Engineer: Which surface of the target does this nanobody cover? The target is selenoprotein F from Neoptera, possibly just one domain of it.

Target sequence: MVKRYAQARLEVCTCKFGVYPQIQAFVKSDRPSKFPNLQIKYVRGLDPIIKLMDKDGNIQDVLAIEKWDTDTVEEFLKTHLISPDEEKEDYLRTNEI

Starting nanobody: QVQLVESGGALVQPGGSLRLSCAASGFLDDESQARWYRQAPGKEREWVAGMQLMFGIKSYEDSVKGRFTISRDDARNTVYLQMNSLKPEDTAVYYCNVNNEGPYWGQGTQVTVSS

Analyst: Mainly the target's helix around Ser33, the loop containing Pro36, and the strand from Leu38 to Tyr42. Numbering runs sequentially along each chain, not by an antibody scheme. All the structures and binding effects here are predicted rather than measured.

Engineer: Start with Gln52Met/Ile57Asp in CDR2. Gln52 hydrogen-bonds to the target's Tyr42 and Val27 backbone, and Ile57 rests against its Lys28.

Analyst: The variant ranks lower than the starting design and has no reliable pose. Methionine cannot replace the amide's hydrogen bonds, and aspartate offers little nonpolar surface, so either could be responsible.

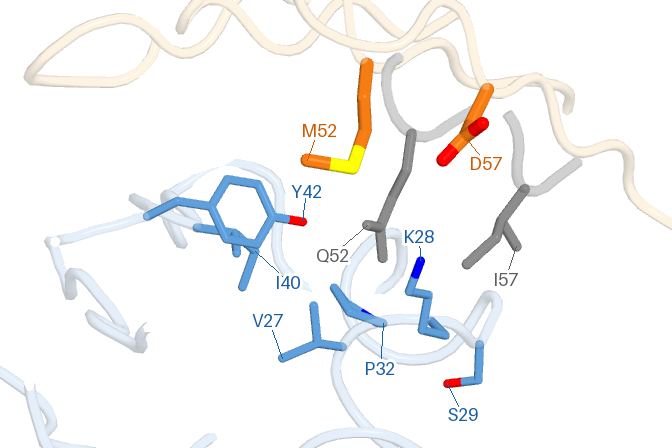
Gln52Met/Ile57Asp near target Val27, Lys28 and Tyr42, with old side chains gray, new ones orange and target residues blue. These views use one predicted model apiece and draw its polar contacts as dashes; some don't hold up in repeat predictions, and the text doesn't count them.

Engineer: What about Gly50Arg? That CDR2 glycine only grazes the target's Ser33.

Analyst: Predicted affinity falls, and the docking is uncertain. There may be no room for arginine beside the helix.

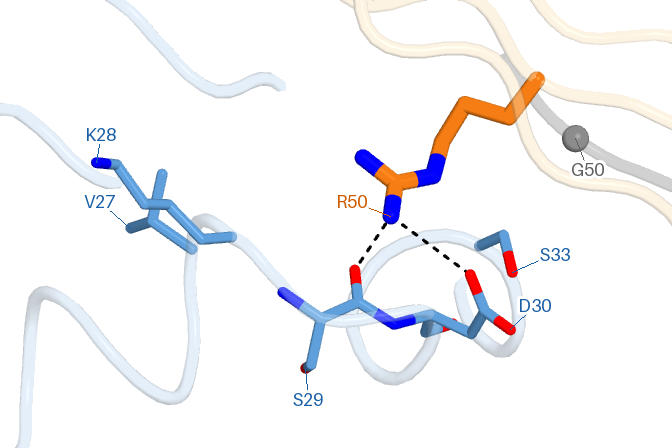
Gly50Arg with target Lys28, Asp30 and Ser33.

Engineer: In Arg35Pro/Asn99Trp, CDR1's Arg35 hydrogen-bonds to the target backbone at Pro32, Ser33, Phe35 and Leu38. CDR3's Asn99 does so at Pro36 and Leu38.

Analyst: The predicted effect is negative, with no trustworthy pose. Proline cannot donate those bonds, and tryptophan is much bulkier than asparagine, but their effects cannot be separated.

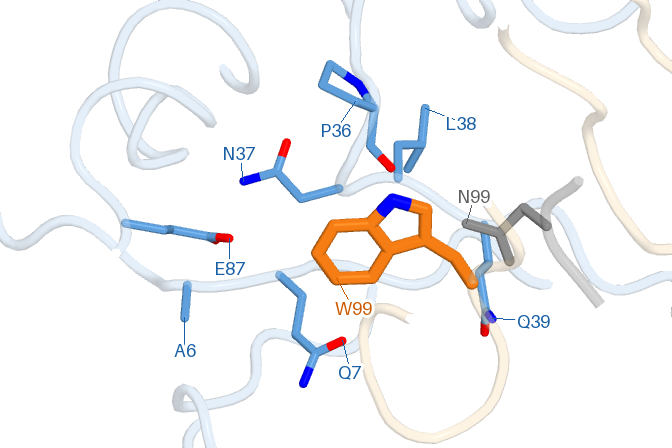
Asn99Trp with target Pro36, Leu38 and Gln39.

Engineer: And Ser59Lys? This CDR2 serine touches the target's Asp30 and hydrogen-bonds to its Ser33.

Analyst: It is predicted to bind worse, and its placement is unclear. Although lysine could in principle pair with the aspartate, the site seems to suit a short hydroxyl group better.

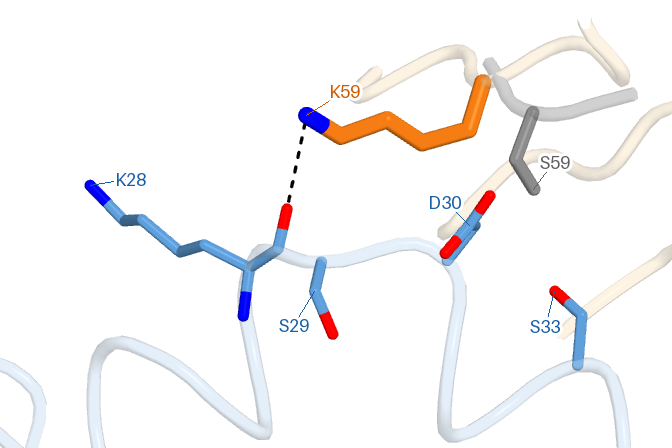
Ser59Lys with target Asp30 and Ser33.

Engineer: Take Gln33Glu/Asn99Ile. CDR1's Gln33 packs against the target's Ile40 and bonds to its backbone, while Asn99 bonds to the backbone at target Pro36 and Leu38.

Analyst: It ranks worse, without a dependable structure. Neither new side chain can donate a hydrogen bond, and glutamate may bring an unpaired charge into the interface.

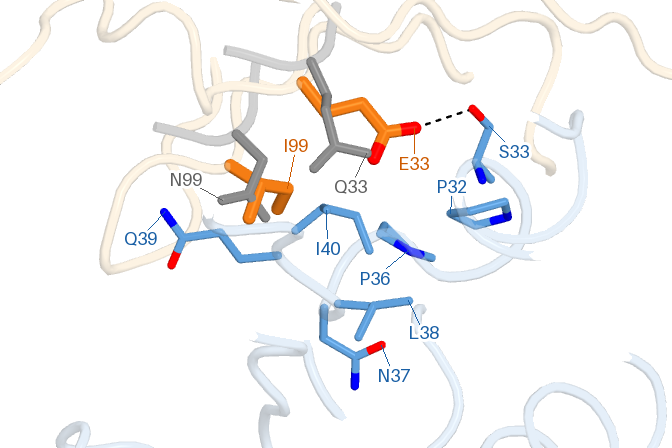
Gln33Glu/Asn99Ile with target Pro36, Leu38 and Ile40.

Engineer: How does Glu31Tyr/Phe55Asp fare? CDR1's Glu31 lies against the target's Lys41 and Tyr42, and CDR2's Phe55 against its Phe17, Lys28 and Tyr42.

Analyst: Predicted affinity falls, and no convincing pose emerges. A carboxylate is probably a poor partner for that aromatic patch, though the new tyrosine could also contribute.

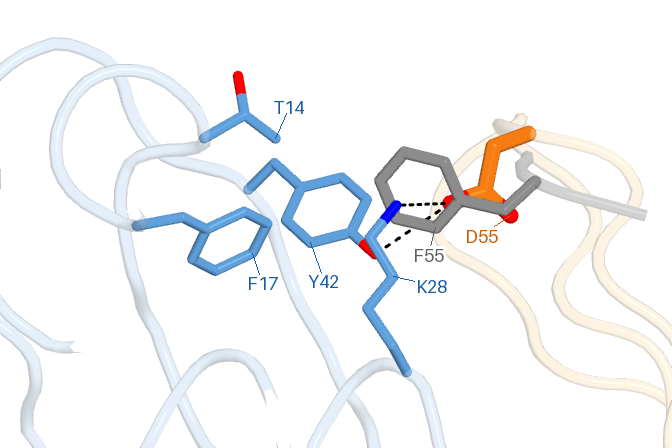
Phe55Asp with target Phe17, Lys28 and Tyr42.

Engineer: Then Phe55Tyr/Ile57Thr, where both original residues touch the target's Lys28?

Analyst: This ranks lower, with the binding geometry unresolved. Each substitution adds a hydroxyl, which may be costly where the contact is largely nonpolar.

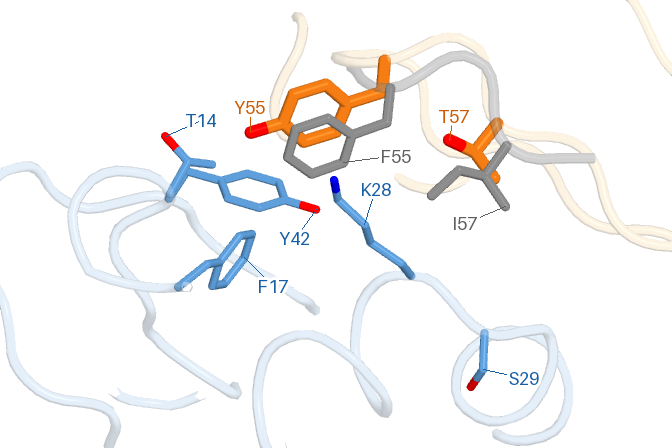
Phe55Tyr/Ile57Thr with target Phe17, Lys28 and Tyr42.

Engineer: Consider Ile57Leu/Ser59Arg. Ile57 leans on the target's Lys28, and Ser59 meets its Asp30 and Ser33.

Analyst: The predicted effect is negative, and the pose is unreliable. Arginine is the likelier cause, since lysine alone at that position also ranks worse, but leucine's share is unknown.

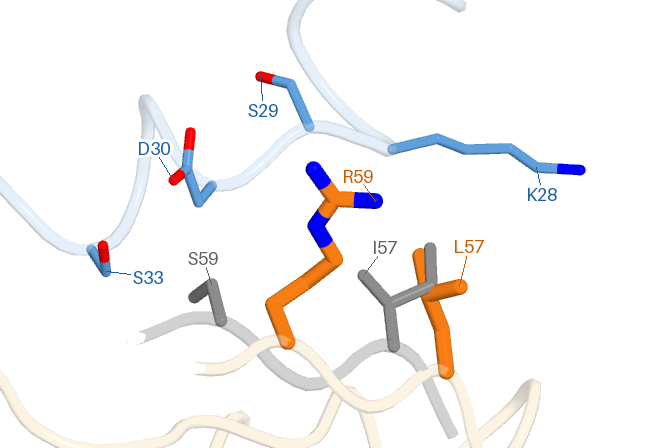
Ile57Leu/Ser59Arg with target Lys28, Asp30 and Ser33.

Engineer: What does Gln33Phe do, given the glutamine's hydrogen bond to the target's Ile40 backbone?

Analyst: Predicted affinity is essentially unchanged, so the starting design remains the current lead. The ring lies against the target's Pro32, Ser33 and Ile40, and that broader packing plausibly offsets the lost bond.

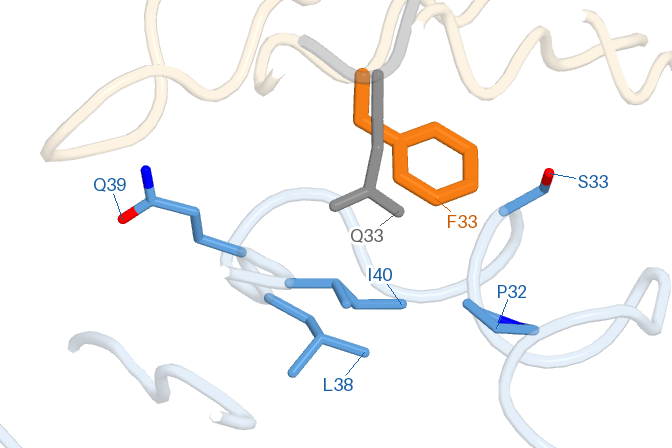
Gln33Phe with target Pro32, Ser33 and Ile40.

Engineer: Now Gly50Asp/Ile57Val. The glycine just brushes the target's Ser33, and the isoleucine contacts its Lys28.

Analyst: It ranks worse and cannot be placed with confidence. Aspartate may crowd the helix, as suspected for arginine, while valine shortens the reach toward the lysine.

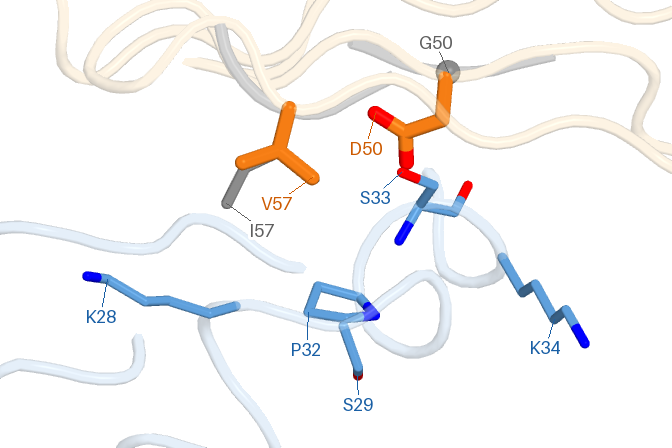
Gly50Asp/Ile57Val laid onto the earlier design's pose, with target Lys28 and Ser33.

Engineer: And Phe55Leu/Ile57Leu? Phe55 spans the target's Phe17, Lys28 and Tyr42, with Ile57 also on Lys28.

Analyst: This variant is predicted to bind better and becomes the current lead. Of those partners, Leu55 keeps only Tyr42, while Leu57 still meets Lys28. The binder's Gln33 gains contact with target Gln39, and its Asn99 loses the bond to target Leu38. The leucines may fit more comfortably while staying nonpolar, but the contacts do not clearly explain the gain.

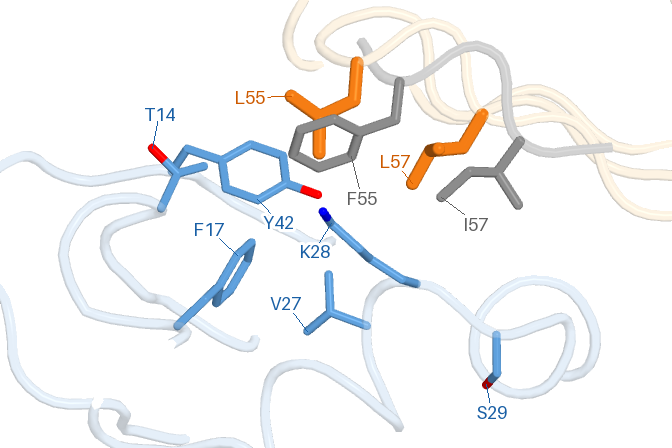
Phe55Leu/Ile57Leu with target Phe17, Lys28 and Tyr42.

Engineer: From that lead, what about Met51Ser/Leu55Tyr? CDR2's Met51 hardly contacts the target's Ser33, and Leu55 sits against its Tyr42.

Analyst: Predicted affinity falls sharply, leaving no credible pose. Tyrosine at 55 again appears in a lower-ranking pair, although losing the methionine could also unsettle the nanobody's own packing.

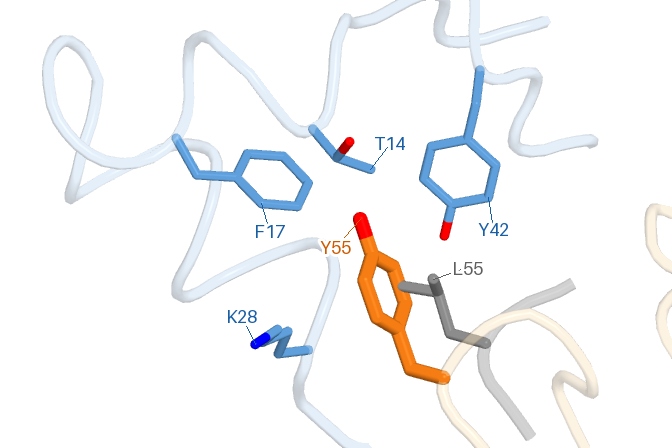
Leu55Tyr with target Phe17, Lys28 and Tyr42.

Engineer: Next is Arg35Met/Asn97Tyr. Arg35 now bonds to the target's Pro36 backbone too, and CDR3's Asn97 packs against that proline.

Analyst: It ranks far lower, with no well-defined complex. Methionine cannot sustain arginine's hydrogen bonds, and tyrosine may crowd the loop.

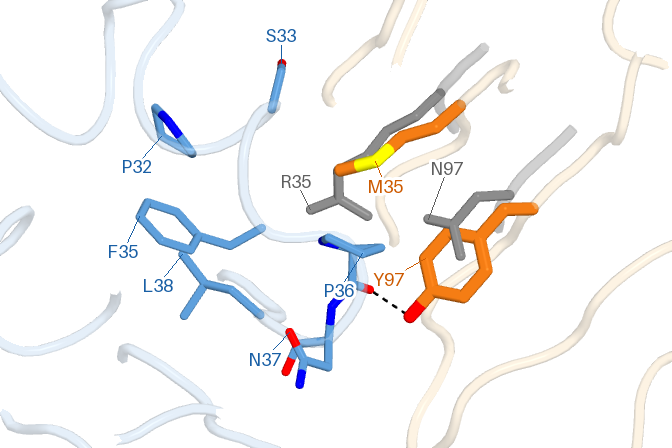
Arg35Met/Asn97Tyr with target Pro32, Ser33, Phe35 and Pro36.

Engineer: How about Glu31Gln? In the current lead, the glutamate lies against the target's Lys41.

Analyst: Predicted affinity rises greatly, making this the current lead. Gln31 keeps that contact, hydrogen-bonds to the target's Tyr42 backbone, and bonds through its own backbone to target Gln39. The backbone of the binder's Glu101 also reaches Gln39. An amide can donate a hydrogen bond where a carboxylate cannot, which probably suits the exposed strand despite the nearby lysine.

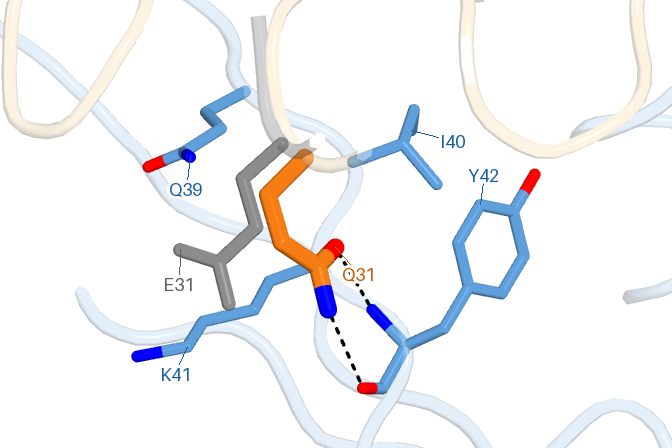
Glu31Gln with target Gln39, Lys41 and Tyr42.

Engineer: What happens with Arg35Leu alone, at the residue bonding to the target backbone between Pro32 and Leu38?

Analyst: The predicted effect is strongly negative, and the pose becomes uncertain. This isolates the arginine, suggesting that nonpolar packing cannot replace its hydrogen bonds where the helix turns into the loop.

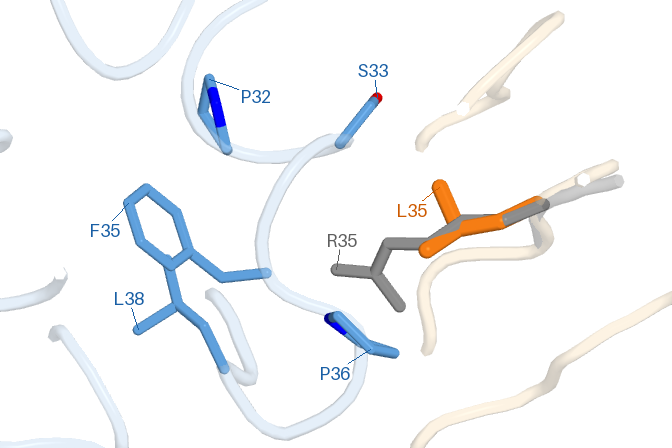
Arg35Leu with target Pro32, Ser33, Phe35, Pro36 and Leu38.

Engineer: In CDR3 there is Gly102Arg/Pro103Ser. Gly102 skims the target's Gln7, and Pro103 rests on its Gln7 and Asn37.

Analyst: It ranks higher and takes over as the current lead. Ser103 hydrogen-bonds to the target's Glu87 and Pro36 backbone, while Arg102 still scarcely touches Gln7. Elsewhere, the binder's Arg45 gains a salt bridge to target Asp85, though its Tyr37 loses a bond to target Ser33. Serine's new bonds are a plausible explanation, but neither substitution appears alone.

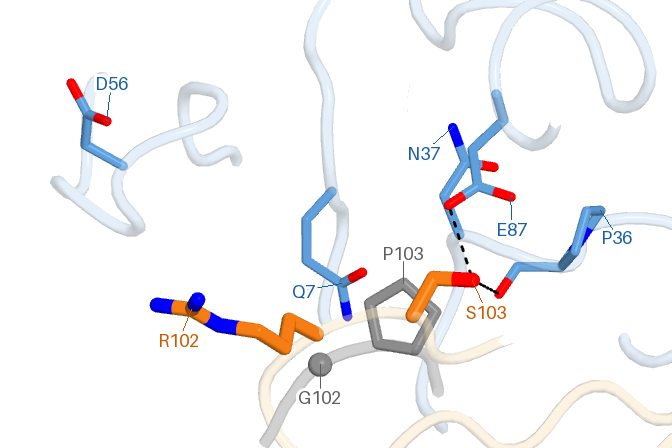
Gly102Arg/Pro103Ser with target Gln7, Pro36, Asn37 and Glu87.

Engineer: And Gly50Ser, at the glycine that lightly touches the target's Ser33?

Analyst: It is predicted to bind much worse. Ser50 forms a hydrogen bond to Ser33, and other bonds appear too, but the binder's Arg35 loses its bonds to the target backbone at Pro32 and Ser33. Even a small side chain here seems to disturb more valuable interactions.

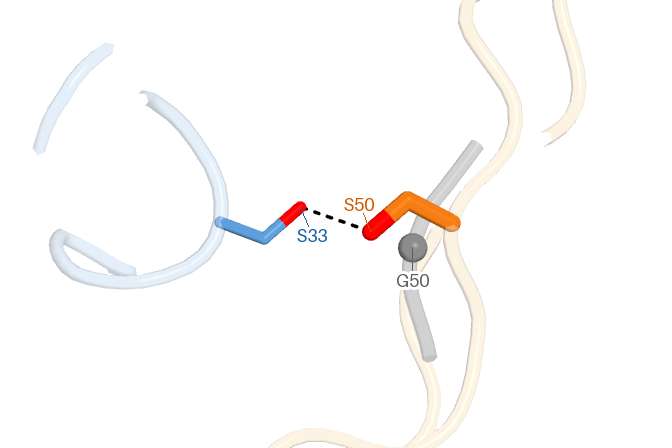
Gly50Ser with target Ser33.

Engineer: Which design ranks best overall?

Analyst: The one carrying Glu31Gln/Phe55Leu/Ile57Leu/Gly102Arg/Pro103Ser. It ranks far higher than the start, and its interface is predicted with confidence.

Final nanobody: QVQLVESGGALVQPGGSLRLSCAASGFLDDQSQARWYRQAPGKEREWVAGMQLMLGLKSYEDSVKGRFTISRDDARNTVYLQMNSLKPEDTAVYYCNVNNERSYWGQGTQVTVSS

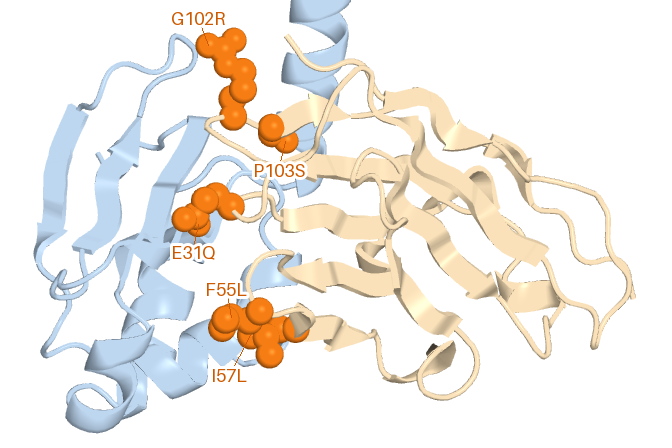
The final complex, with the target pale blue, the binder pale orange and side chains that differ from the start as orange spheres.

Engineer: So what does this target want from a binder?

Analyst: Above all, the predictions favor hydrogen bonds to its exposed backbone. On the binder, that means arginine at 35 facing the helix end and loop, and glutamine at 31 facing the strand. Glycine at 50 apparently leaves the space this arrangement needs, and serine at 59 suits the target's Ser33. Position 33 accepts glutamine or phenylalanine.

With less certainty, because the evidence comes from paired substitutions, they favor leucines at binder positions 55 and 57 against the target's Tyr42 and Lys28, serine at 103 alongside arginine at 102, and keeping Gln52, Asn97 and Asn99.

They argue against nonpolar replacements for the binder's Arg35, side chains at 50, long positive residues at 59, and probably polar groups at 55 and 57. A new hydrogen bond is unlikely to help if it disrupts those Arg35 makes to the target's backbone.